The target is the NADH-FMN oxidoreductase RutF, of the flavin reductase (DIM6/NTAB) family, from an unclassified Butyrivibrio.

Target sequence: MGLHVFQPVDLDEILEGAFKFGGDTWALLTAGNEEKANTMTISWGGITHIWDKTCAIIYVRESRYTKEFIDAQKKFSLSFLHHDTYKSLKKYLGSVSGRDEDKIKNAKLNVNFDDGVPFIDEADNVIICRVLYKQLMKEECFVNGRLIADYYAKGDYHYYYIAEIKKVMIR

Starting minibinder sequence: SVYSRDEAKALLGKQQKRLPMLLVKLKNVEAAMKEEDPEESEHEERKRKEKLAQQHSNASESIAIIRKLIPELKAELAQ

In silico complex, binder last:
């Protein structure tokens, strides 16, 4: 089976909806290299502008296997899949650990690469990112303590990453 | 090919419309790259030229890809 041909575009060509997470908009966060890649579903994130760079913000819990790949490579991709076609994979890839099984193979997805950065070939849109900053969310930093009760009752806080968008691709 | 016939036909049409738009964009970016603005700070000039360089790179690479892809899609659809 061959892989799809992807071409670079300016971010403005991908409608701002590509980063409007919620509802039918979610992405596969993929990191690693040509020897091994891992992916997970993300439904939270955004675009920001800081340090004169257009950046992605993503959130990854302390416990997620994918975090180890991001920290090692300092690069990742966001692959936006067509929701109606792939919605059955959203929960699976968001809940199952790549430590326990080969999630990409089990989902019948294919890994493609851009300059050694893995991404999911079935995506409509792909964003390639280089990590600039990461920060573990700290309990004392929550102004609204209800968020701790609602999302972190058992710990496992999120790291947030600010990552420069290096390349945006469509097929 | 990874494309169904319907997908290949839609992709071909998309690329045929996209190519002339990118050629115009490339010319416009190249013209803008030659412009100087004496009211810009050194920092502002660097940011503007970096953005233009990225736009030029994206358009150039996309044009090259599309020029290869169009005849491949036409050949698939002719079978």
């Amino acid at each position: 089976m061959g892989l799809h041909v992807f071409q670079p575009v300016d971010l403005d060509e991908i409608l701002e909806g590509a980063f409007k997470f919620g509802g039918d908009t979610w992405a596969l966060l993929t990191a690693g290299n040509e020897e091994k890649a891992n992916t997970m579903t993300i439904s939270w994130g955004g675009i920001t502008h800081i340090w004169d760079k257009t950046c992605a913000i993503i959130y990854v819990r302390e416990s997620r296997y994918t975090k180890e790949f991001i920290d090692a490579q300092k690069k990742f991709s966001l692959s936006f899949l067509h929701h109606d076609t792939y919605k059955s994979l959203k929960k699976y890839l968001g809940s199952v650990s790549g430590r326990d099984e080969d999630k990409i193979k089990n989902a019948k997805l294919n890994v493609n690469f851009d300059d050694g950065v893995p991404f999911i070939d079935e995506a409509d849109n792909v964003i390639i990112c280089r990590v600039l900053y990461k920060q573990l969310m700290k309990e004392e930093c929550f102004v609204n303590g209800r968020l701790i009760a609602d999302y972190y009752a058992k710990g496992d806080y999120h790291y947030y990453y600010i990552a420069e968008i290096k390349k945006v691709m469509i097929r | 090919s990874v494309y169904s016939r319907d997908e290949a036909k839609a992709l071909l049409g998309k690329q045929q419309k996209r190519l002339p738009m990118l050629l115009v964009k490339l010319k416009n970016v190249e013209a803008a790259m030659k412009e100087e603005d004496p009211e810009e700070s050194e920092h502002e000039e660097r940011k503007r030229k970096e953005k233009l360089a990225q736009q030029h790179s994206n358009a150039s690479e996309s044009i090259a890809i599309i020029r290869k892809l169009i005849p491949e899609l036409k050949a698939e659809l002719a079978q």

All structures and outcomes are computed predictions of the interface, and none has been checked by experiment.

The first trial, V2P/A10R, is predicted to be neutral, and the starting design is retained. In the binder's N-terminal loop, proline keeps valine's contacts with target G2 and H4 and adds target L3, while R10 in helix 1 finds no lasting partner. Losses elsewhere, including the salt bridge from binder E61 to target K167, may offset the added packing.

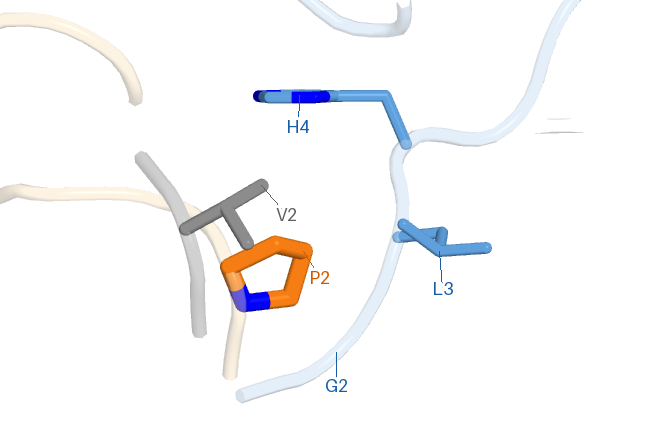
V2P beside target G2, L3 and H4, with the old side chain in gray, the new one in orange and target residues in blue. Only one of the repeated predictions is pictured each time, with dashes for its possible hydrogen bonds; the discussion ignores those that don't recur across predictions.

In trial 2, K14R/K47L/Q55K/N58K ranks far worse than the starting design. The variant cannot be placed reliably on the target. N58, in helix 2, originally lies against target P8 and V9 and hydrogen-bonds to the V9 backbone and to target D10. A long lysine probably cannot reproduce these short-range amide interactions, although the other substitutions may share the blame.

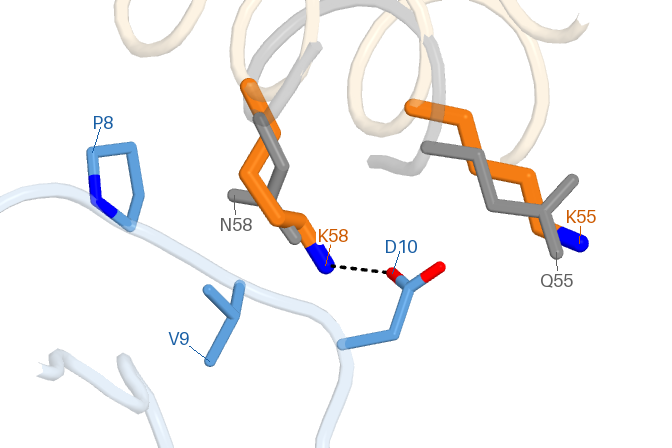
N58K and Q55K with target P8, V9 and D10.

Trial 3 tests S62L alone, and predicted binding is much weaker. The original serine in helix 2 sits against target Q7, hydrogen-bonding to it and to the backbone of target P8. With leucine, no dependable binding mode emerges, suggesting that this spot needs the hydroxyl, the small size or both.

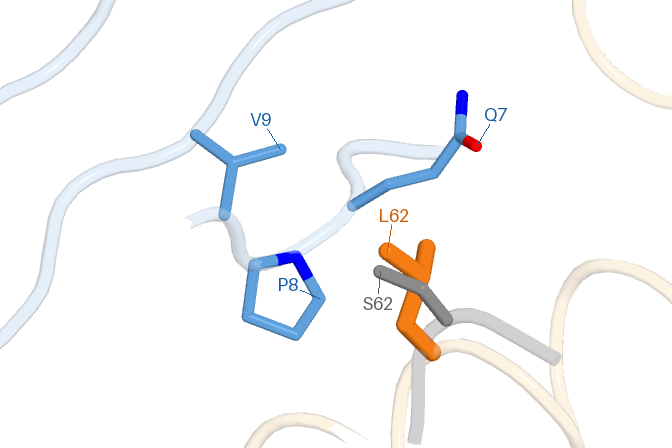
S62L with target Q7, P8 and V9.

V2P/A10R/Q15N/E72K, in trial 4, outperforms the starting design in silico and becomes the best design so far. P2 again adds target L3, and now forms a backbone hydrogen bond to target H4, while binder Y3 bonds to the backbone of target V5. The shorter N15 preserves the hydrogen bond to target Q7. Binder E7 gains a salt bridge with target R171, although R10 brings a like charge near that arginine. Since V2P/A10R was neutral, the gain presumably depends on Q15N, on E72K (which has no persistent target contact), or on their combination with that pair.

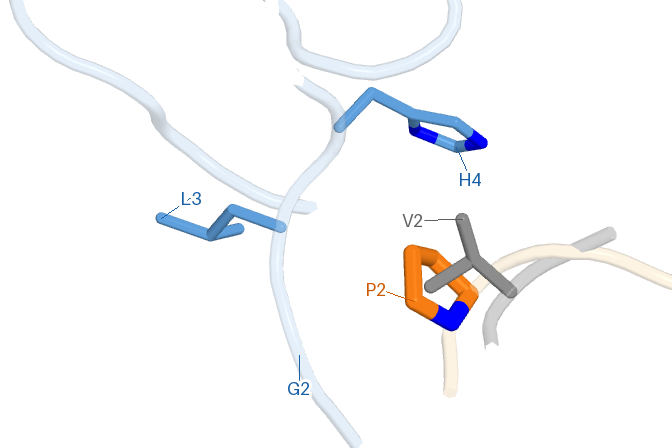
V2P alongside target G2, L3 and H4.

Trial 5, P2D/R18H/L69F, is predicted to be strongly deleterious. Before the change, P2 holds target G2 to H4 and L69 touches target V5, while R18 in helix 1 hydrogen-bonds to target Q7, pairs with target E13 and rests on target I170. Histidine lacks arginine's reach and dependable charge, a plausible cause, but the modelled complex is too uncertain to show which loss matters.

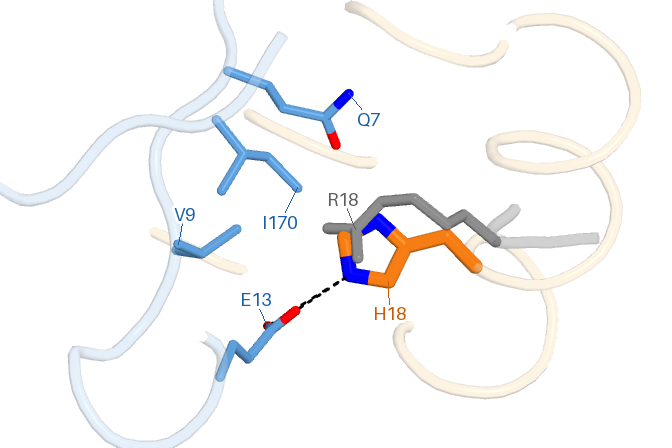
R18H with target Q7, V9, E13 and I170.

With K14R/I66N in trial 6, predicted binding is stronger, and both substitutions are carried forward. R14 in helix 1 keeps lysine's hydrogen bond to the backbone of target R171 and adds contact with target I170. In helix 2, N66 trades isoleucine's packing against target Q7 for a hydrogen bond, as suits neighboring amides. Either change could account for the gain.

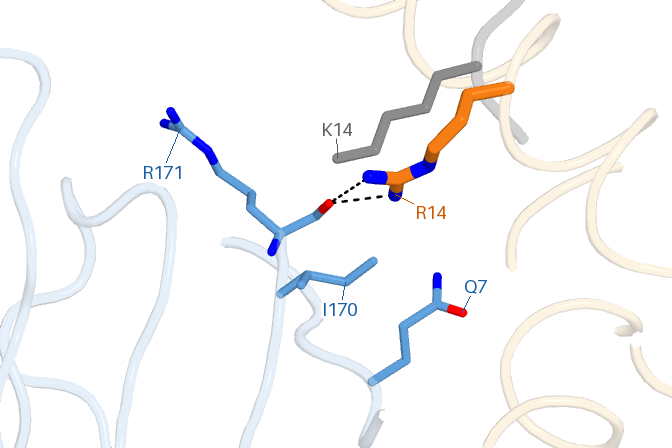
K14R with target Q7, I170 and R171.

In trial 7, Y3H/L11M/N58T greatly underperforms the best design so far in silico. No trustworthy arrangement of the chains is found. Y3 had been lying against target H4 and bonding to the V5 backbone, whereas L11 only grazed target R171. Threonine, branched and without an amide, may be unable to make N58's bonds to target V9 and D10, though its effect is not isolated.

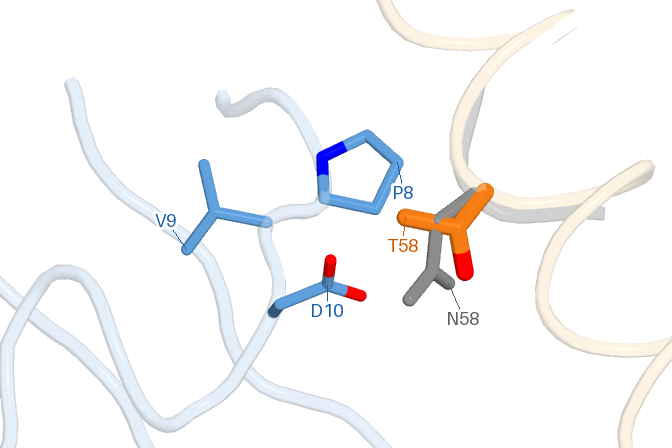
N58T with target P8, V9 and D10.

Trial 8 introduces R18F/S62Y/L69G and ranks far worse. The variant's position on the target is unresolved, but the old contacts suggest reasons. Phenylalanine cannot supply R18's polar bonds to target Q7 and E13, tyrosine puts a large ring where serine meets the target P8 backbone, and glycine removes the side chain touching target V5 while possibly loosening helix 2.

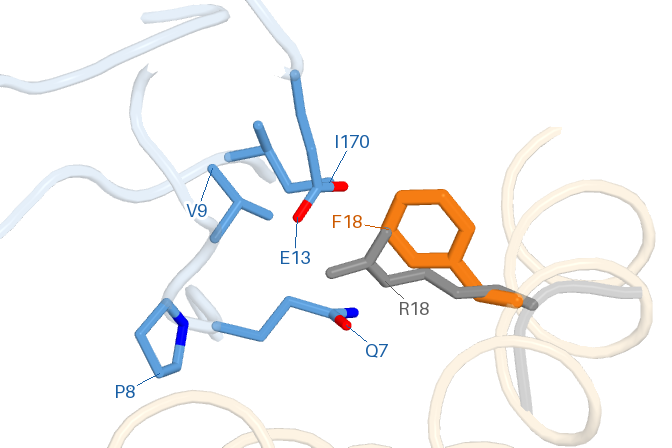
R18F with target Q7, P8, V9, E13 and I170, the variant superimposed on the earlier design's pose.

E7D/E61I/K74A, in trial 9, is predicted to be beneficial and gives the new best design so far. D7 retains the salt bridge with target R171. I61 gives up glutamate's pairing with target K167 but stays against target P8, whose nonpolar ring should suit isoleucine. Position 74 has no lasting target contact before or after. Elsewhere, binder R10 gains a salt bridge with target D124 and R18 touches target I170, while the H43 bond to target D52 and the L69 contact with target V5 disappear. No substitution can be credited separately.

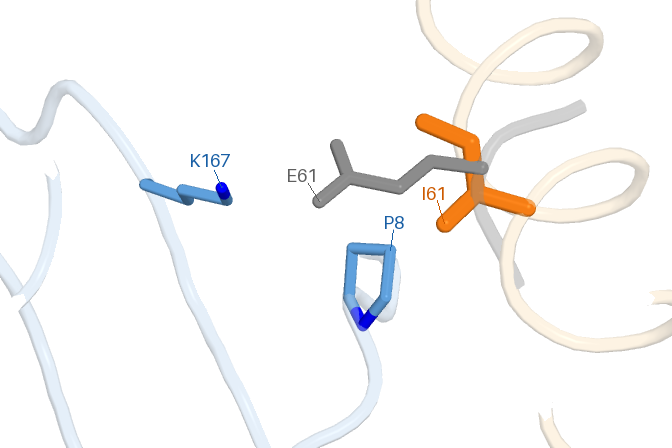
E61I with target P8 and K167.

For R14P/H43R/I65H in trial 10, predicted binding is much weaker. P14 loses the hydrogen bond to the target R171 backbone, and proline probably distorts helix 1. R43 has no stable partner where histidine brushed target D52. H65 keeps contact with target Q7 and adds packing and a hydrogen bond at target V5, but binder Y3 and N58 lose their bonds to the target backbone.

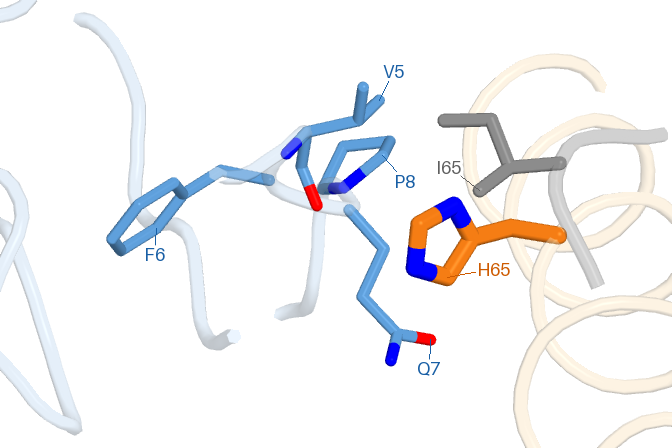
I65H with target V5, F6, Q7 and P8.

Trial 11 makes the single substitution N66L, which ranks better and is kept. Leucine replaces the hydrogen bond to target Q7 with packing against the same residue. Binder R10 also gains contact with target H82, L11 with target R171, and K25 a salt bridge with target E13. Because binder N15 and R18 already hydrogen-bond to target Q7, nonpolar cover may be more useful here than another polar partner. Leucine also favors a helix more than asparagine does.

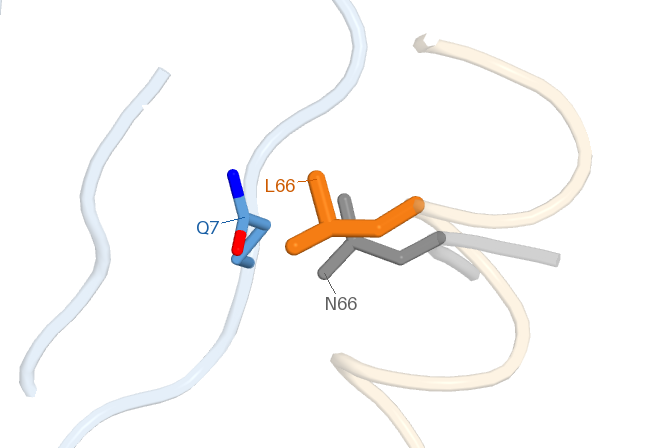
N66L with target Q7.

In trial 12, K25E underperforms the best design so far in silico. The lysine in helix 1 forms salt bridges with target D10 and E13, whereas glutamate loses them and places a negative charge near D10. Electrostatic mismatch with this acidic patch is the likely explanation, and packing by binder R10, L11 and S62 is lost too.

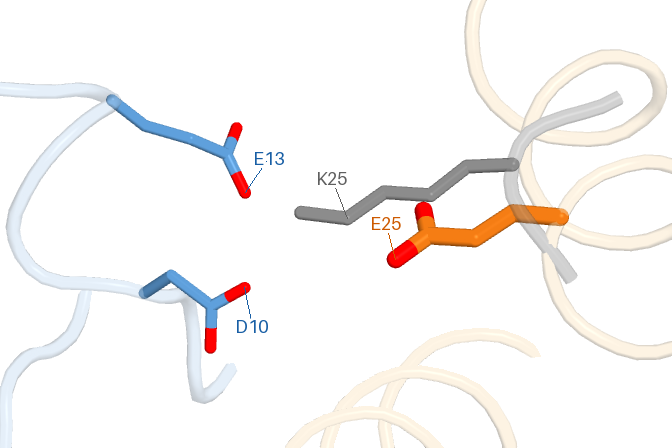
K25E with target D10 and E13.

Trial 13, P2L/Q54K/Q55K/I65Y, ranks far worse. L2 preserves proline's contacts with target G2 to H4, and Y65 lies against target V5 and Q7 as isoleucine did. The lysines lose only the glutamines' glancing contact with target D10, so these local changes do little to explain the drop. Elsewhere, binder R14 switches from target R171 to D124 and N125, Y3 loses its bond to the target V5 backbone, and K25 releases target E13, which may reflect a poorer overall fit.

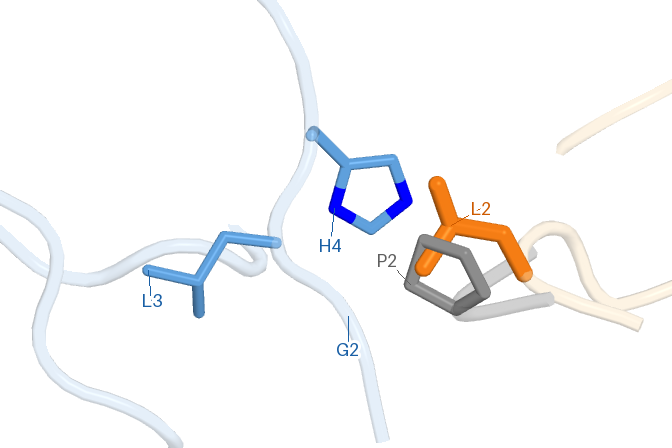
P2L with target G2, L3 and H4.

K25H/K47N, in trial 14, is predicted to be deleterious. The shorter, mostly uncharged H25 only skims target D10 and forms none of lysine's salt bridges, while position 47 remains marginal to target D52. Binder R10 also loses its pairing with target D124. Together with K25E, the result suggests that position 25 needs a long, positively charged side chain.

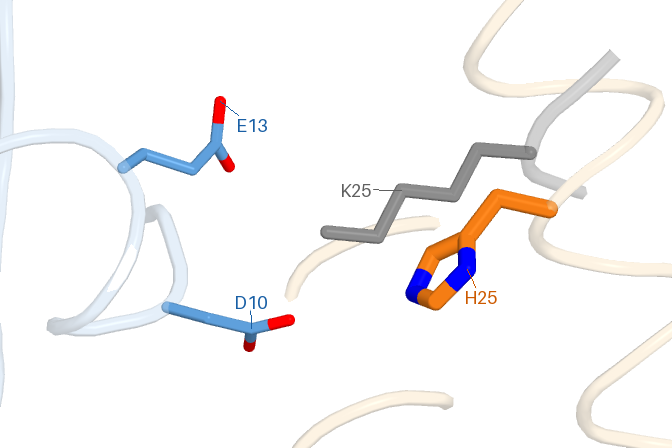
K25H with target D10 and E13.

In trial 15, R14K/S62I underperforms in silico by a wide margin. The binder shifts on the target: I62 meets target V9 and D10 instead of Q7 and the P8 backbone, and K14 pairs with target D124 instead of bonding to R171. Hydrogen bonds from binder Y3 and N15 are lost. Since the starting design accommodated K14, the bulky, branched isoleucine is the likelier cause, in line with S62L.

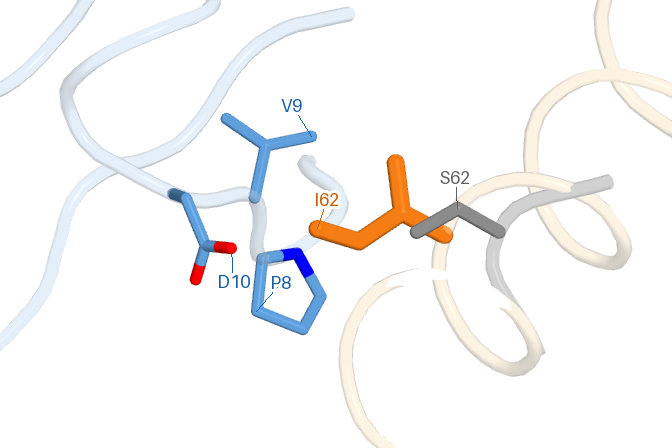
S62I with target P8, V9 and D10, the old binder superimposed on the new pose.

Trial 16 combines N15P/R18N/N58E/S62D, and predicted binding is far weaker. No credible complex is obtained. The original residues supply much of the hydrogen bonding to target Q7 through D10. Proline may also disrupt helix 1, and removing an arginine while adding carboxylates probably suits the acidic target D10 and E13 poorly.

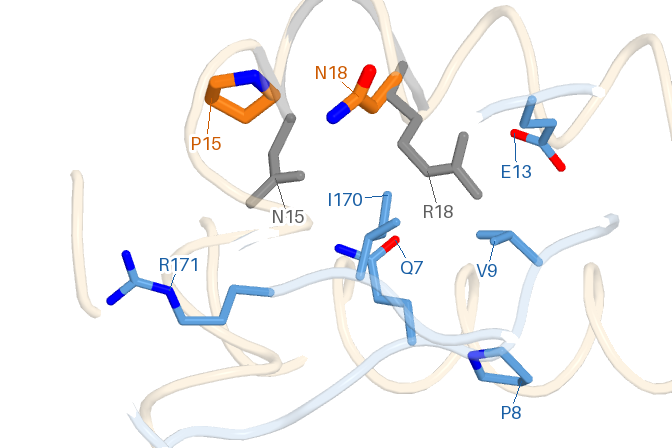
R18N and N15P with target Q7, P8, V9, E13, I170 and R171, the variant superimposed on the earlier design's pose.

The best design overall is that of trial 11, which carries V2P/E7D/A10R/K14R/Q15N/E61I/I66L/E72K/K74A relative to the start. It ranks far better than the starting design, and its interface is predicted with confidence.

Final sequence: SPYSRDDAKRLLGRNQKRLPMLLVKLKNVEAAMKEEDPEESEHEERKRKEKLAQQHSNASISIAILRKLIPKLAAELAQ

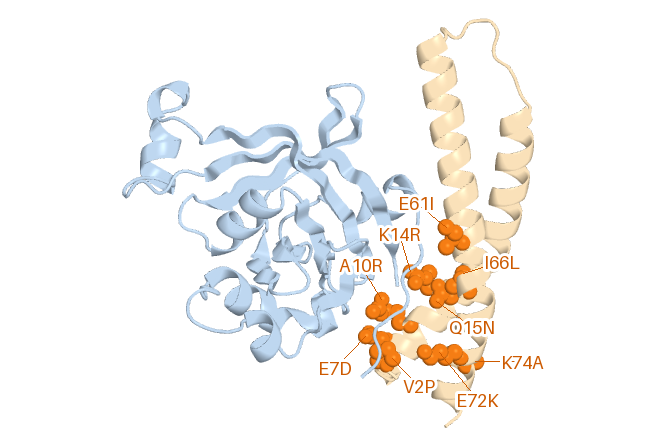
The final complex, with the target in pale blue, the binder in pale orange and side chains that differ from the start as orange spheres.

The predictions favor a binder that follows the target's N-terminal stretch from G2 to E13 and also engages its C-terminal I170 and R171. At the center, they favor compact polar residues that reach the target backbone: binder S62 for target P8, and N58 for target V9. Target Q7 is best served by hydrogen bonds from binder N15 and R18, with aliphatic I61, I65 and L66 covering it or the nearby target V5 and P8. Long, positive side chains at binder positions 18 and 25 complement the acidic patch of target D10 and E13. At the edges, binder P2 and Y3 hold target G2 to V5, binder D7, L11 and R14 surround target R171, and binder R10 pairs with target D124.

The clearest preferences, from single substitutions, are serine over leucine at binder position 62, leucine over asparagine at 66, and lysine over glutamate at 25. The predictions thus argue against bulk at 62 and negative charge at 25. They also disfavor replacing R18 or N58, placing a ring at 65 or putting proline in helix 1, although those changes were only tested alongside others.